# Nanobody mutations against a Microbacterium DUF6630 protein

The target is a DUF6630 domain-containing protein from Microbacterium.

Target sequence: MKADWTRLCQLLDDDQELLEAVELAAGDPDAFLEAHGDVLKELGITTASQIDPWLAMIDALDDAGALAYLERDDAGEELADALAGLPRVVGADVELDEVSDVEDSLVTAVEVADRLLAPHGLRVVYLDEGTEDVPLVVVPLANTDEINRVAARLGRTARVYG

Starting nanobody, numbered sequentially: EVQLQASGGGLVQPGGSLRLSCAASGITIRRFIMSWYRQAPGKQREVVATIYRTGRTKYQDSVEGRFTISRDMAKNTVYLQMNSLKPEDTAVYFCNAAHRRYPNLNYWGQGTQVTVSS

Computed backbone of the complex, before any changes:
């Protein structure tokens, strides 16, 4: 549903460029293809039927610097480095040293990060793209349950990583 | 058109060093997992070093501690610094760009010869 894409973007980043990209991908994939053709051609995406608003959303978040794009084999050092540059984390001035000390798993590192972020009203959310990659976004803690429900209505998974 | 231009190979004595470069065009290396592979005559191509999107690196056991993979996003180039070279490192070295979301995006350079002769 187009309204659900709009709401999801608002809950994630409240960013006009994110919203415009995702609404275009969902509502007019031919126009999205034309507007983003150089990047999409690099990815082998040449037809409107290949446009996926979910992936467009993840890519737009990544391009804006709002996404920590990890892999399952990463751990605390990689997570801490990726989170440290995110606007919400920078703005909250959160120390992530305890995260970087986690060596055993990404799941454990995210649990530590969530504990450090919670006093600042923030939470890590996993946006499942169906690969071994782990796209993570930092969102207002209050938005977490609604993000999960809206994503589910769109047939997608946005949840606590673990 | 995607091109991976590998360079920097040559003839070197054991214990010497070489630095390989892989300049990419038609793709943005930030979006790819970048690797160096090598193939010695009569052998299968094997991965030597990988740099992941986060900057995490992984090495074949036989080269760990001697080789370093790195990248320069501004130059869209991946490097392999090879130190303490041994005759068994003799091979053609290829750079590779791969994408987990789009597995058909798997690109290879034409390779650069590294020869370590005693």
């Amino acid at each position: 549903m187009k309204a659900d894409w709009t709401r999801l973007c608002q809950l994630l980043d409240d960013d006009q460029e994110l919203l415009e990209a995702v609404e275009l991908a969902a509502g007019d994939p031919d126009a999205f293809l034309e507007a983003h053709g150089d990047v999409l051609k690099e990815l082998g995406i040449t037809t409107a039927s290949q446009i996926d608003p979910w992936l467009a959303m993840i890519d737009a978040l990544d391009d804006a610097g709002a996404l920590a794009y990890l892999e399952r084999d990463d751990a605390g050092e990689e997570l801490a480095d990726a989170l440290a540059g995110l606007p919400r984390v920078v703005g909250a001035d959160v120390e992530l040293d305890e995260v970087s000390d986690v060596e055993d798993s990404l799941v454990t590192a995210v649990e530590v990060a969530d504990r450090l972020l919670a006093p600042h009203g923030l939470r890590v959310v996993y946006l499942d793209e169906g690969t071994e990659d782990v796209p993570l976004v930092v969102v207002p803690l209050a938005n977490t349950d609604e993000i999960n429900r809206v994503a589910a209505r769109l047939g997608r998974t946005a949840r606590v990583y673990g | 058109e995607v091109q991976l231009q590998a360079s920097g190979g040559g003839l070197v004595q054991p214990g010497g060093s070489l630095r390989l470069s892989c300049a990419a065009s038609g793709i943005t290396i930030r979006r790819f997992i970048m690797s160096w592979y090598r193939q010695a005559p009569g052998k299968q191509r094997e991965v030597v070093a990988t740099i992941y999107r986060t900057g995490r690196t992984k090495y074949q056991d036989s080269v760990e501690g001697r080789f370093t993979i790195s990248r320069d996003m501004a130059k869209n180039t991946v490097y392999l610094q090879m130190n303490s070279l041994k005759p068994e490192d003799t091979a053609v070295y290829f750079c590779n760009a791969a994408h987990r979301r789009y597995p058909n995006l798997n690109y290879w350079g034409q390779g650069t010869q590294v020869t370590v002769s005693s």

Every structure here is a prediction, and every binding outcome is inferred from those structures rather than measured.

## R56Q/R101G

With R56Q/R101G, predicted affinity decreases sharply from that of the starting nanobody, our first template. In the template, CDR2 residue R56 forms salt bridges with target E71 and D74, while CDR3 residue R101 pairs with target D59 and E129, lies against L55 and hydrogen-bonds to Y69. The mutant has no reliable bound pose. Removing positive charges from an acidic site is a likely cause, though the mutations cannot be judged separately.

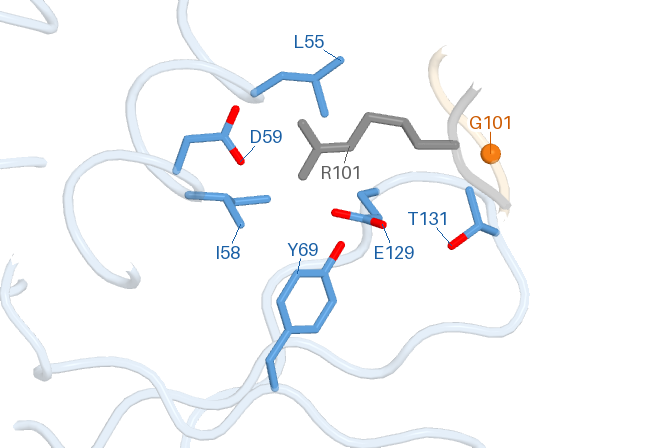
R101G laid onto the template's pose near target L55, D59, Y69 and E129, with the old side chain gray, the new one orange and target residues blue. Each close-up shows one of several predicted models, with close polar atoms joined by dashes; only those that persist from model to model count as bonds in the text.

## R30L/R101T

R30L/R101T is predicted to impair binding severely. CDR1 residue R30 normally pairs with D62 and D63 on a target helix, which leucine cannot do. Threonine at 101 likewise lacks arginine's reach and charge. The mutant cannot be placed with confidence, and either mutation could be responsible.

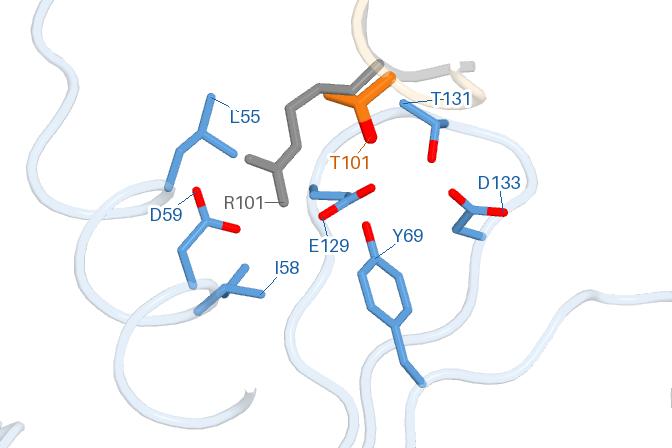
R101T laid onto the template's pose near target L55, D59, Y69 and E129.

## R100G

On its own, R100G is expected to reduce affinity greatly. The template's R100, in CDR3, forms salt bridges with target E71 and D133 and rests against E132. Glycine offers no side chain to these residues and may also loosen the loop, either of which could explain why no dependable pose emerges.

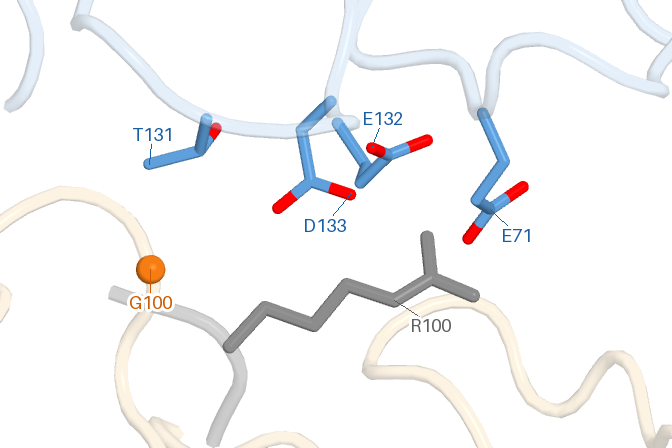
R100G with target E71, T131, E132 and D133.

## R31K/R100S

Predicted affinity decreases steeply for R31K/R100S. Lysine keeps the charge with which CDR1 residue R31 engages target D63, but changes its geometry, while serine removes the charge facing target E71 and D133. The complex is too uncertain to read new contacts from, and this pair alone cannot assign the blame.

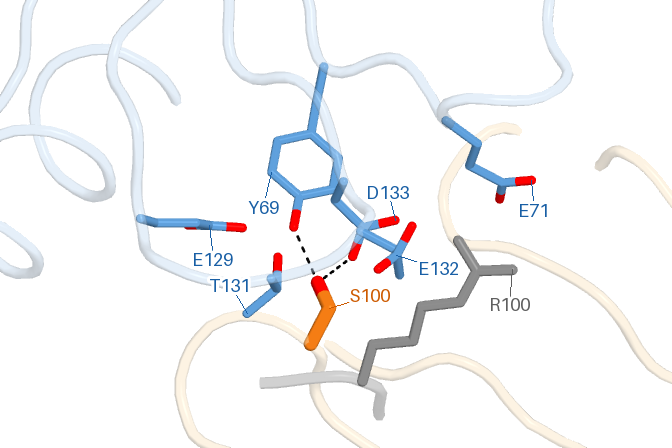
R100S from the double mutant, with target Y69, E71, E132 and D133.

## R100S

R100S alone is predicted to improve binding. Arginine's salt bridges give way to a hydrogen bond from serine to target D133. A small polar side chain apparently suffices here, offering an anchor that glycine lacks. The comparison also implicates R31K in the previous loss, at least in that combination. The R100S mutant becomes the template.

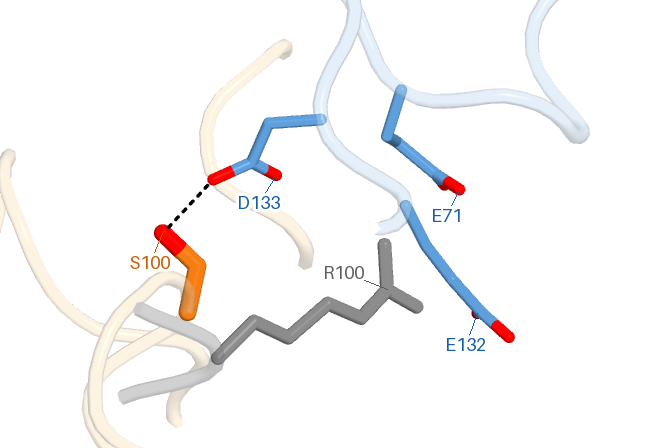
R100S with target E71, E132 and D133.

## Y52N

Predicted affinity decreases with Y52N. The CDR2 tyrosine lies against target E71, which the smaller asparagine only grazes. Nearby, binder R56 loses its salt bridge to E71 and binder T54 loses contact with target E78, although binder K58 gains a salt bridge to target D73. The ring may help organize this part of CDR2, and the template keeps it.

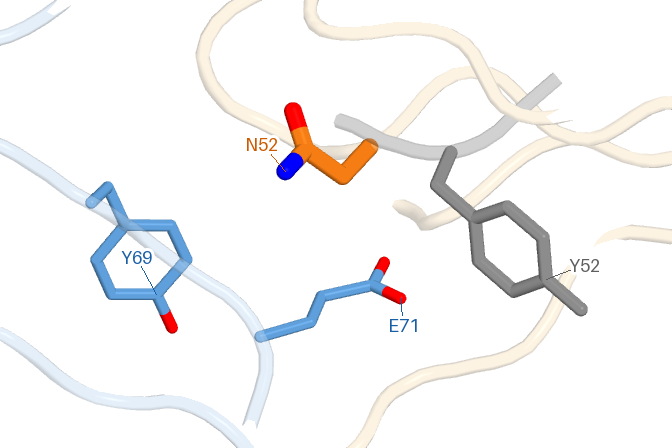
Y52N with target Y69 and E71.

## R101L

R101L is predicted to impair binding heavily, and it yields no trustworthy pose. Leucine could in principle preserve arginine's nonpolar contact with target L55, but it cannot pair with D59 and E129 or hydrogen-bond to Y69. This single mutation shows that replacing R101 can be enough to disrupt the modelled complex, probably because its charged tip matters.

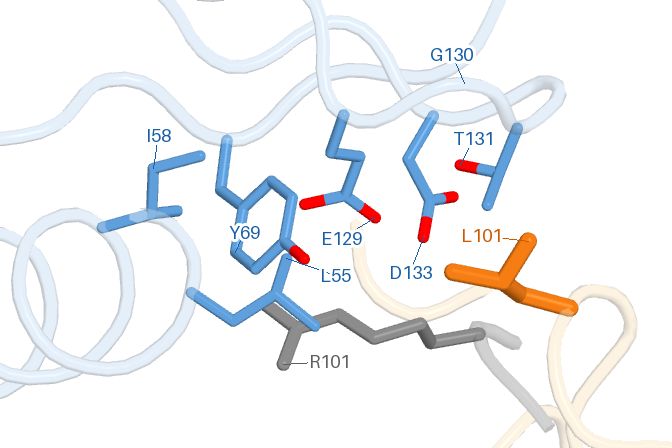
R101L laid onto the template's pose near target L55, I58, Y69 and E129.

## R56K

R56K is expected to reduce affinity drastically. Binder R56 forms salt bridges with target E71 and D74 and also touches D73 and E78, whereas the lysine mutant has no well-defined binding mode. Charge alone therefore seems insufficient. Arginine's broad guanidinium group can donate hydrogen bonds in several directions, which may suit this cluster of acids better than lysine's compact amine.

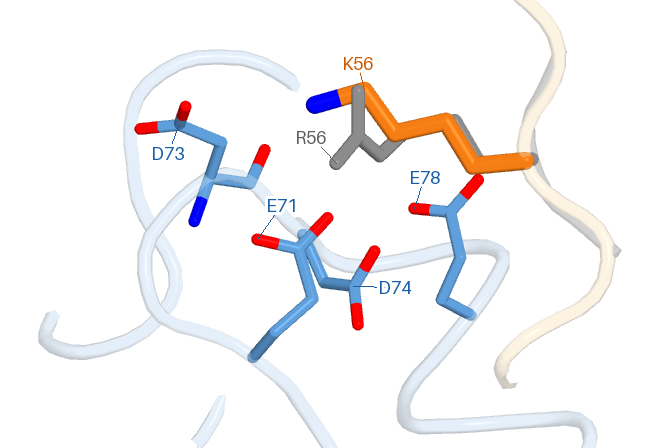
R56K laid onto the template's pose near target E71, D73, D74 and E78.

## R101V

For R101V, predicted affinity again decreases sharply. Valine is short, branched and neutral, so it cannot reproduce arginine's reach from target L55 to D59 and E129, and the pose becomes unreliable. Every replacement tried at 101 lacks both the length and the charge, suggesting that the site needs one or both.

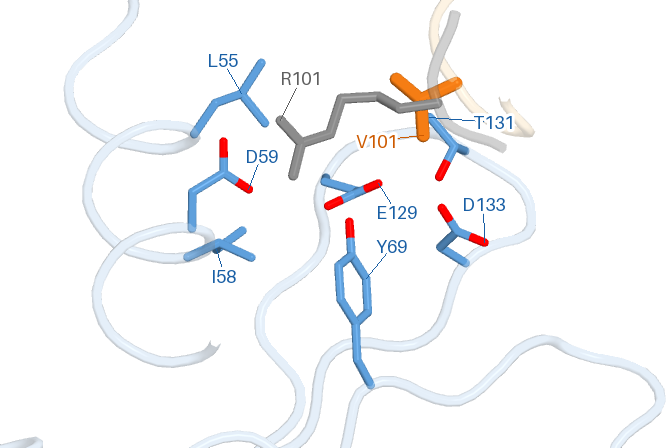
R101V laid onto the template's pose near target L55, D59, Y69 and E129.

## T54S

Predicted affinity increases with T54S. In the current template, this CDR2 threonine hydrogen-bonds to target D74 and touches L70 and E78. Serine keeps the hydrogen bond and the E78 contact but leaves L70. Elsewhere, binder R53 trades a salt bridge with target D133 for one with D62, and binder R101 loses its hydrogen bond to target Y69. Dropping the methyl group may let the loop settle more comfortably. T54S joins R100S in the template.

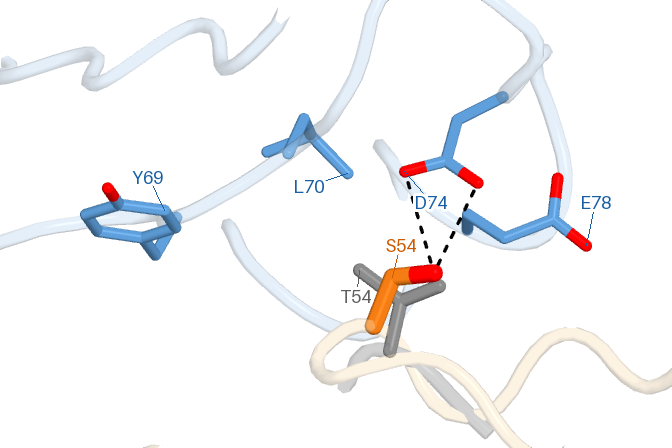
T54S with target Y69, L70, D74 and E78.

## L105W

L105W is predicted to impair binding. Like the original CDR3 leucine, tryptophan rests against target L43, and it adds a hydrogen bond to the backbone of E42. Binder R31 also gains a salt bridge to target D59 and binder R53 a hydrogen bond to Y69, while binder R56 loses contact with target D73. These mostly added contacts do not explain the loss. Leucine stays.

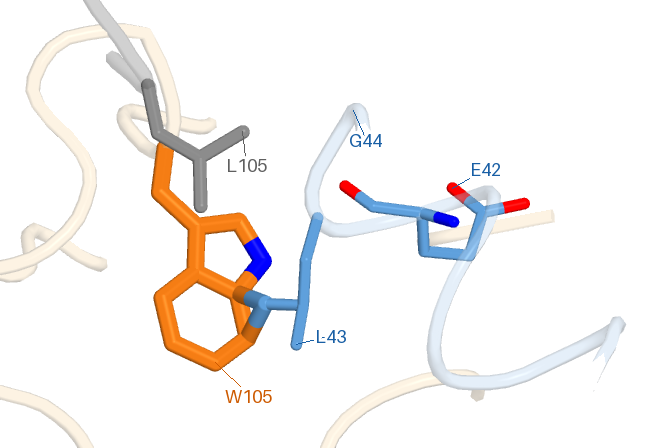
L105W with target E42, L43 and G44.

## F32I

F32I is expected to reduce affinity substantially. The CDR1 phenylalanine only brushes target E42 and L43, and isoleucine makes no consistent target contact. Binder R53 loses its salt bridge to target D62, while binder R31 gains salt bridges to D59 and D62 and binder E1 a backbone hydrogen bond to target E42. So large an effect from a marginal contact suggests that the aromatic ring helps shape the binding loops.

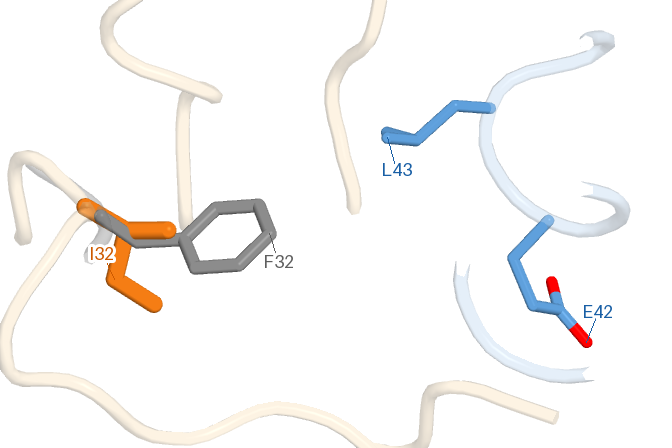
F32I with target E42 and L43.

## R31K/F32W

R31K/F32W is expected to enhance affinity. Lysine keeps the salt bridge to target D63 but gives up the one that R31 makes with E42 in this template. Tryptophan sits firmly against target L43, which phenylalanine scarcely reached. A larger aromatic surface is a plausible source of the gain, but neither mutation is tested alone. Both enter the template, so the earlier result with R31K does not rule lysine out in every context.

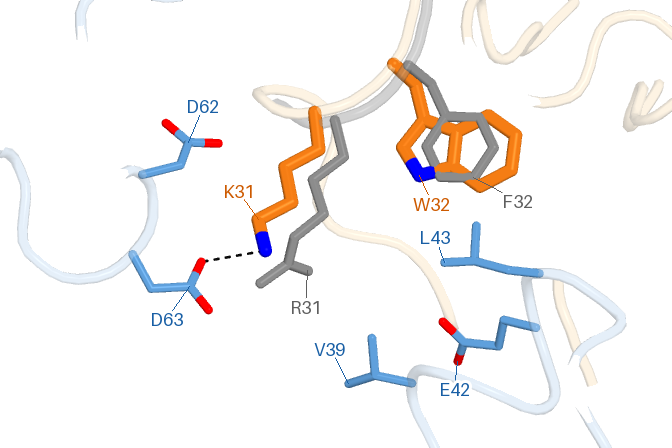
R31K/F32W with target V39, E42, L43, D62 and D63.

## Y102A

Y102A leaves predicted affinity about the same. The CDR3 tyrosine lies against target L43, and alanine retains only a faint contact. Meanwhile, binder R56 gains packing against target D74, and binder S100 against T131. The ring seems dispensable, perhaps because binder W32 and L105 also cover L43. With no clear gain, the template keeps Y102.

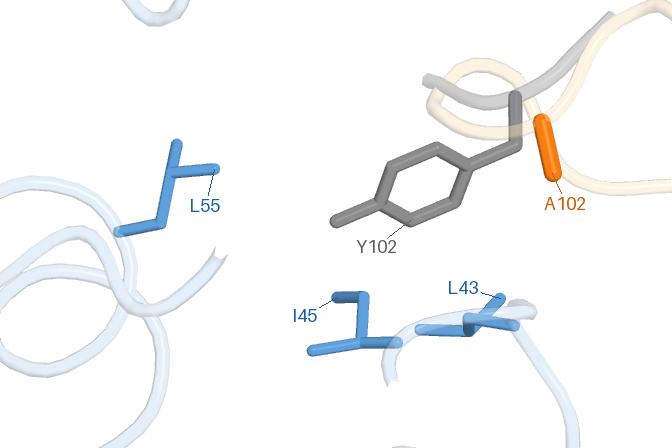
Y102A with target L43, I45 and L55.

## S54M

S54M is predicted to impair binding severely. Serine hydrogen-bonds to target D74 and fits beside E78. Methionine removes the hydroxyl and brings a long nonpolar chain to these acids, and no credible pose results. Together with the preference for serine over threonine, this suggests a tight site suited to a small hydrogen-bonding residue.

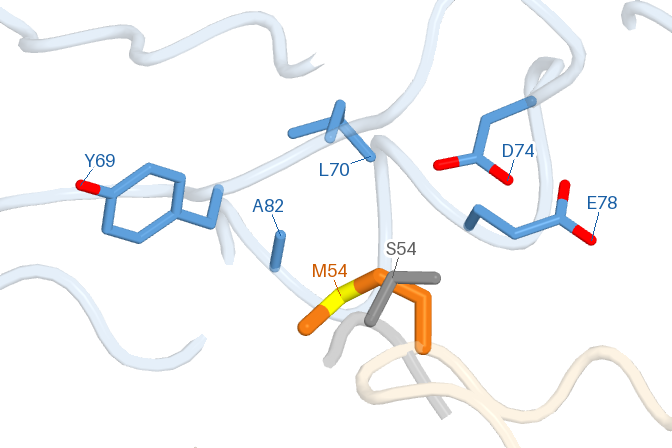
S54M with target L70, D74, E78 and A82.

## S100R

The reversion S100R leaves predicted affinity essentially unchanged. Arginine replaces serine's hydrogen bond to target D133 with salt bridges to E71 and D133 and contact with E132, and binder R101 gains packing against target E129. Serine's earlier advantage thus appears to depend on the surrounding sequence, with either residue able to engage D133. The template retains serine.

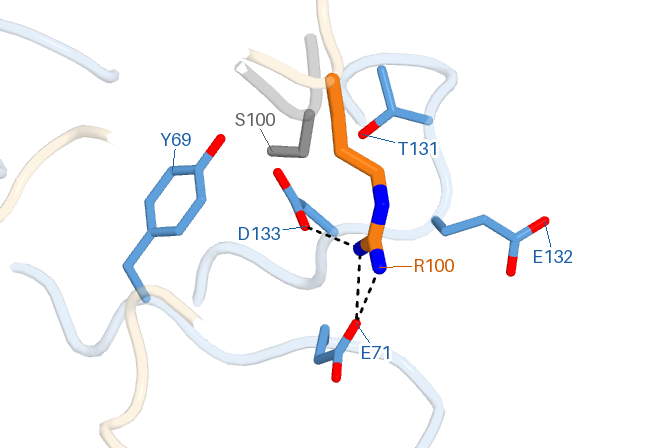
S100R with target E71, T131, E132 and D133.

## G26H/Y102W

With G26H/Y102W, predicted affinity holds roughly steady. Histidine at CDR1 position 26 only skims target E42, as glycine does. Tryptophan at 102 extends the contact from target L43 to I45 and L55, yet the pair brings no net benefit. Offsetting effects are possible, but the result agrees with the tolerance for alanine at 102. Neither mutation is kept.

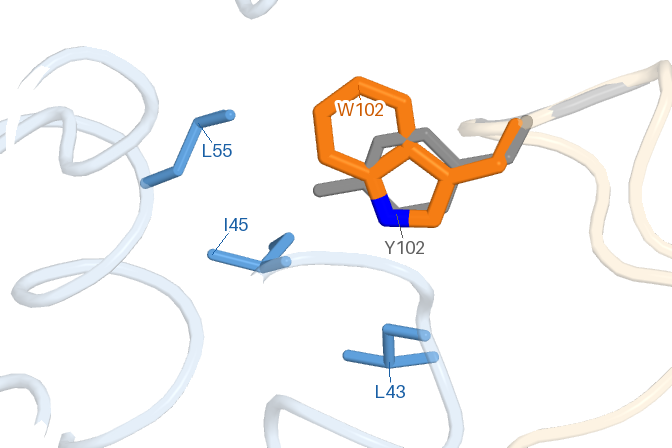
Y102W with target L43, I45 and L55.

## R53Y

Predicted affinity decreases with R53Y. The CDR2 arginine forms a salt bridge with target D62 and leans against Y69. Tyrosine keeps the Y69 contact and adds one with D133, while binder R101 packs closer to target E129. The extra packing apparently cannot make up for the lost charge pair, and R53 stays.

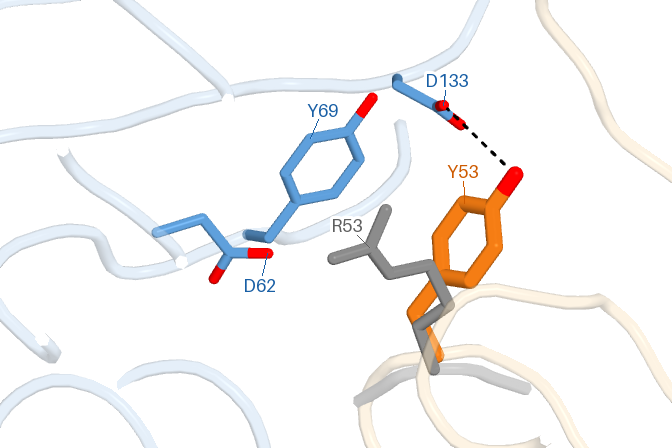
R53Y with target D62, Y69 and D133.

## The resulting nanobody

The best design carries R31K/F32W/T54S/R100S. Its interface is modelled with confidence, and its predicted affinity is far higher than that of the starting nanobody.

Final sequence: EVQLQASGGGLVQPGGSLRLSCAASGITIRKWIMSWYRQAPGKQREVVATIYRSGRTKYQDSVEGRFTISRDMAKNTVYLQMNSLKPEDTAVYFCNAAHSRYPNLNYWGQGTQVTVSS

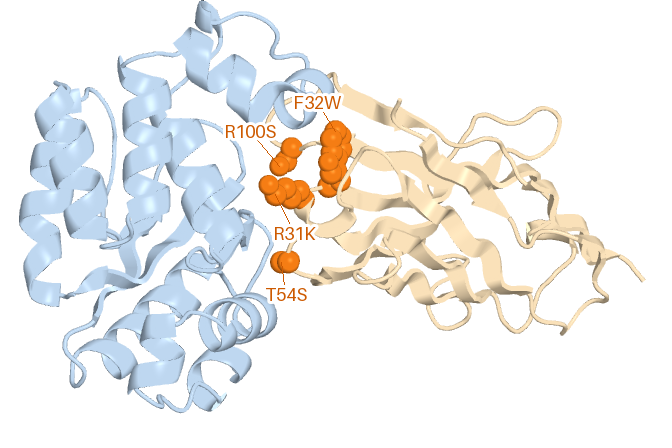
The final complex, with the target pale blue, the nanobody pale orange and side chains that differ from the start shown as orange spheres.

## What this target wants from a binder

The predictions favor arginines that reach the target's acidic residues: binder R56 at E71 and D74, R101 at D59 and E129, and R53 at D62. Positions 56 and 101 are especially sensitive, and even lysine is disfavored at 56. Binder R30 and K31 add salt bridges to the helix bearing target D62 and D63, although their individual contributions are less certain.

Small polar residues suit the spaces between. Serine is favored at binder position 54, where it hydrogen-bonds to target D74. Position 100 accepts serine or arginine, both of which engage target D133.

Around target L43, the predictions favor an aromatic residue at binder position 32, with tryptophan alongside K31 in the best design, and leucine over tryptophan at 105. Position 102 is permissive, while tyrosine is preferred to asparagine at 52.

The changes to avoid are replacing the key arginines, placing a long nonpolar chain at 54, using glycine at 100 and removing the ring at 32 or 52. Added contacts alone do not reliably raise predicted affinity, and a mutation's value can shift with the template that carries it.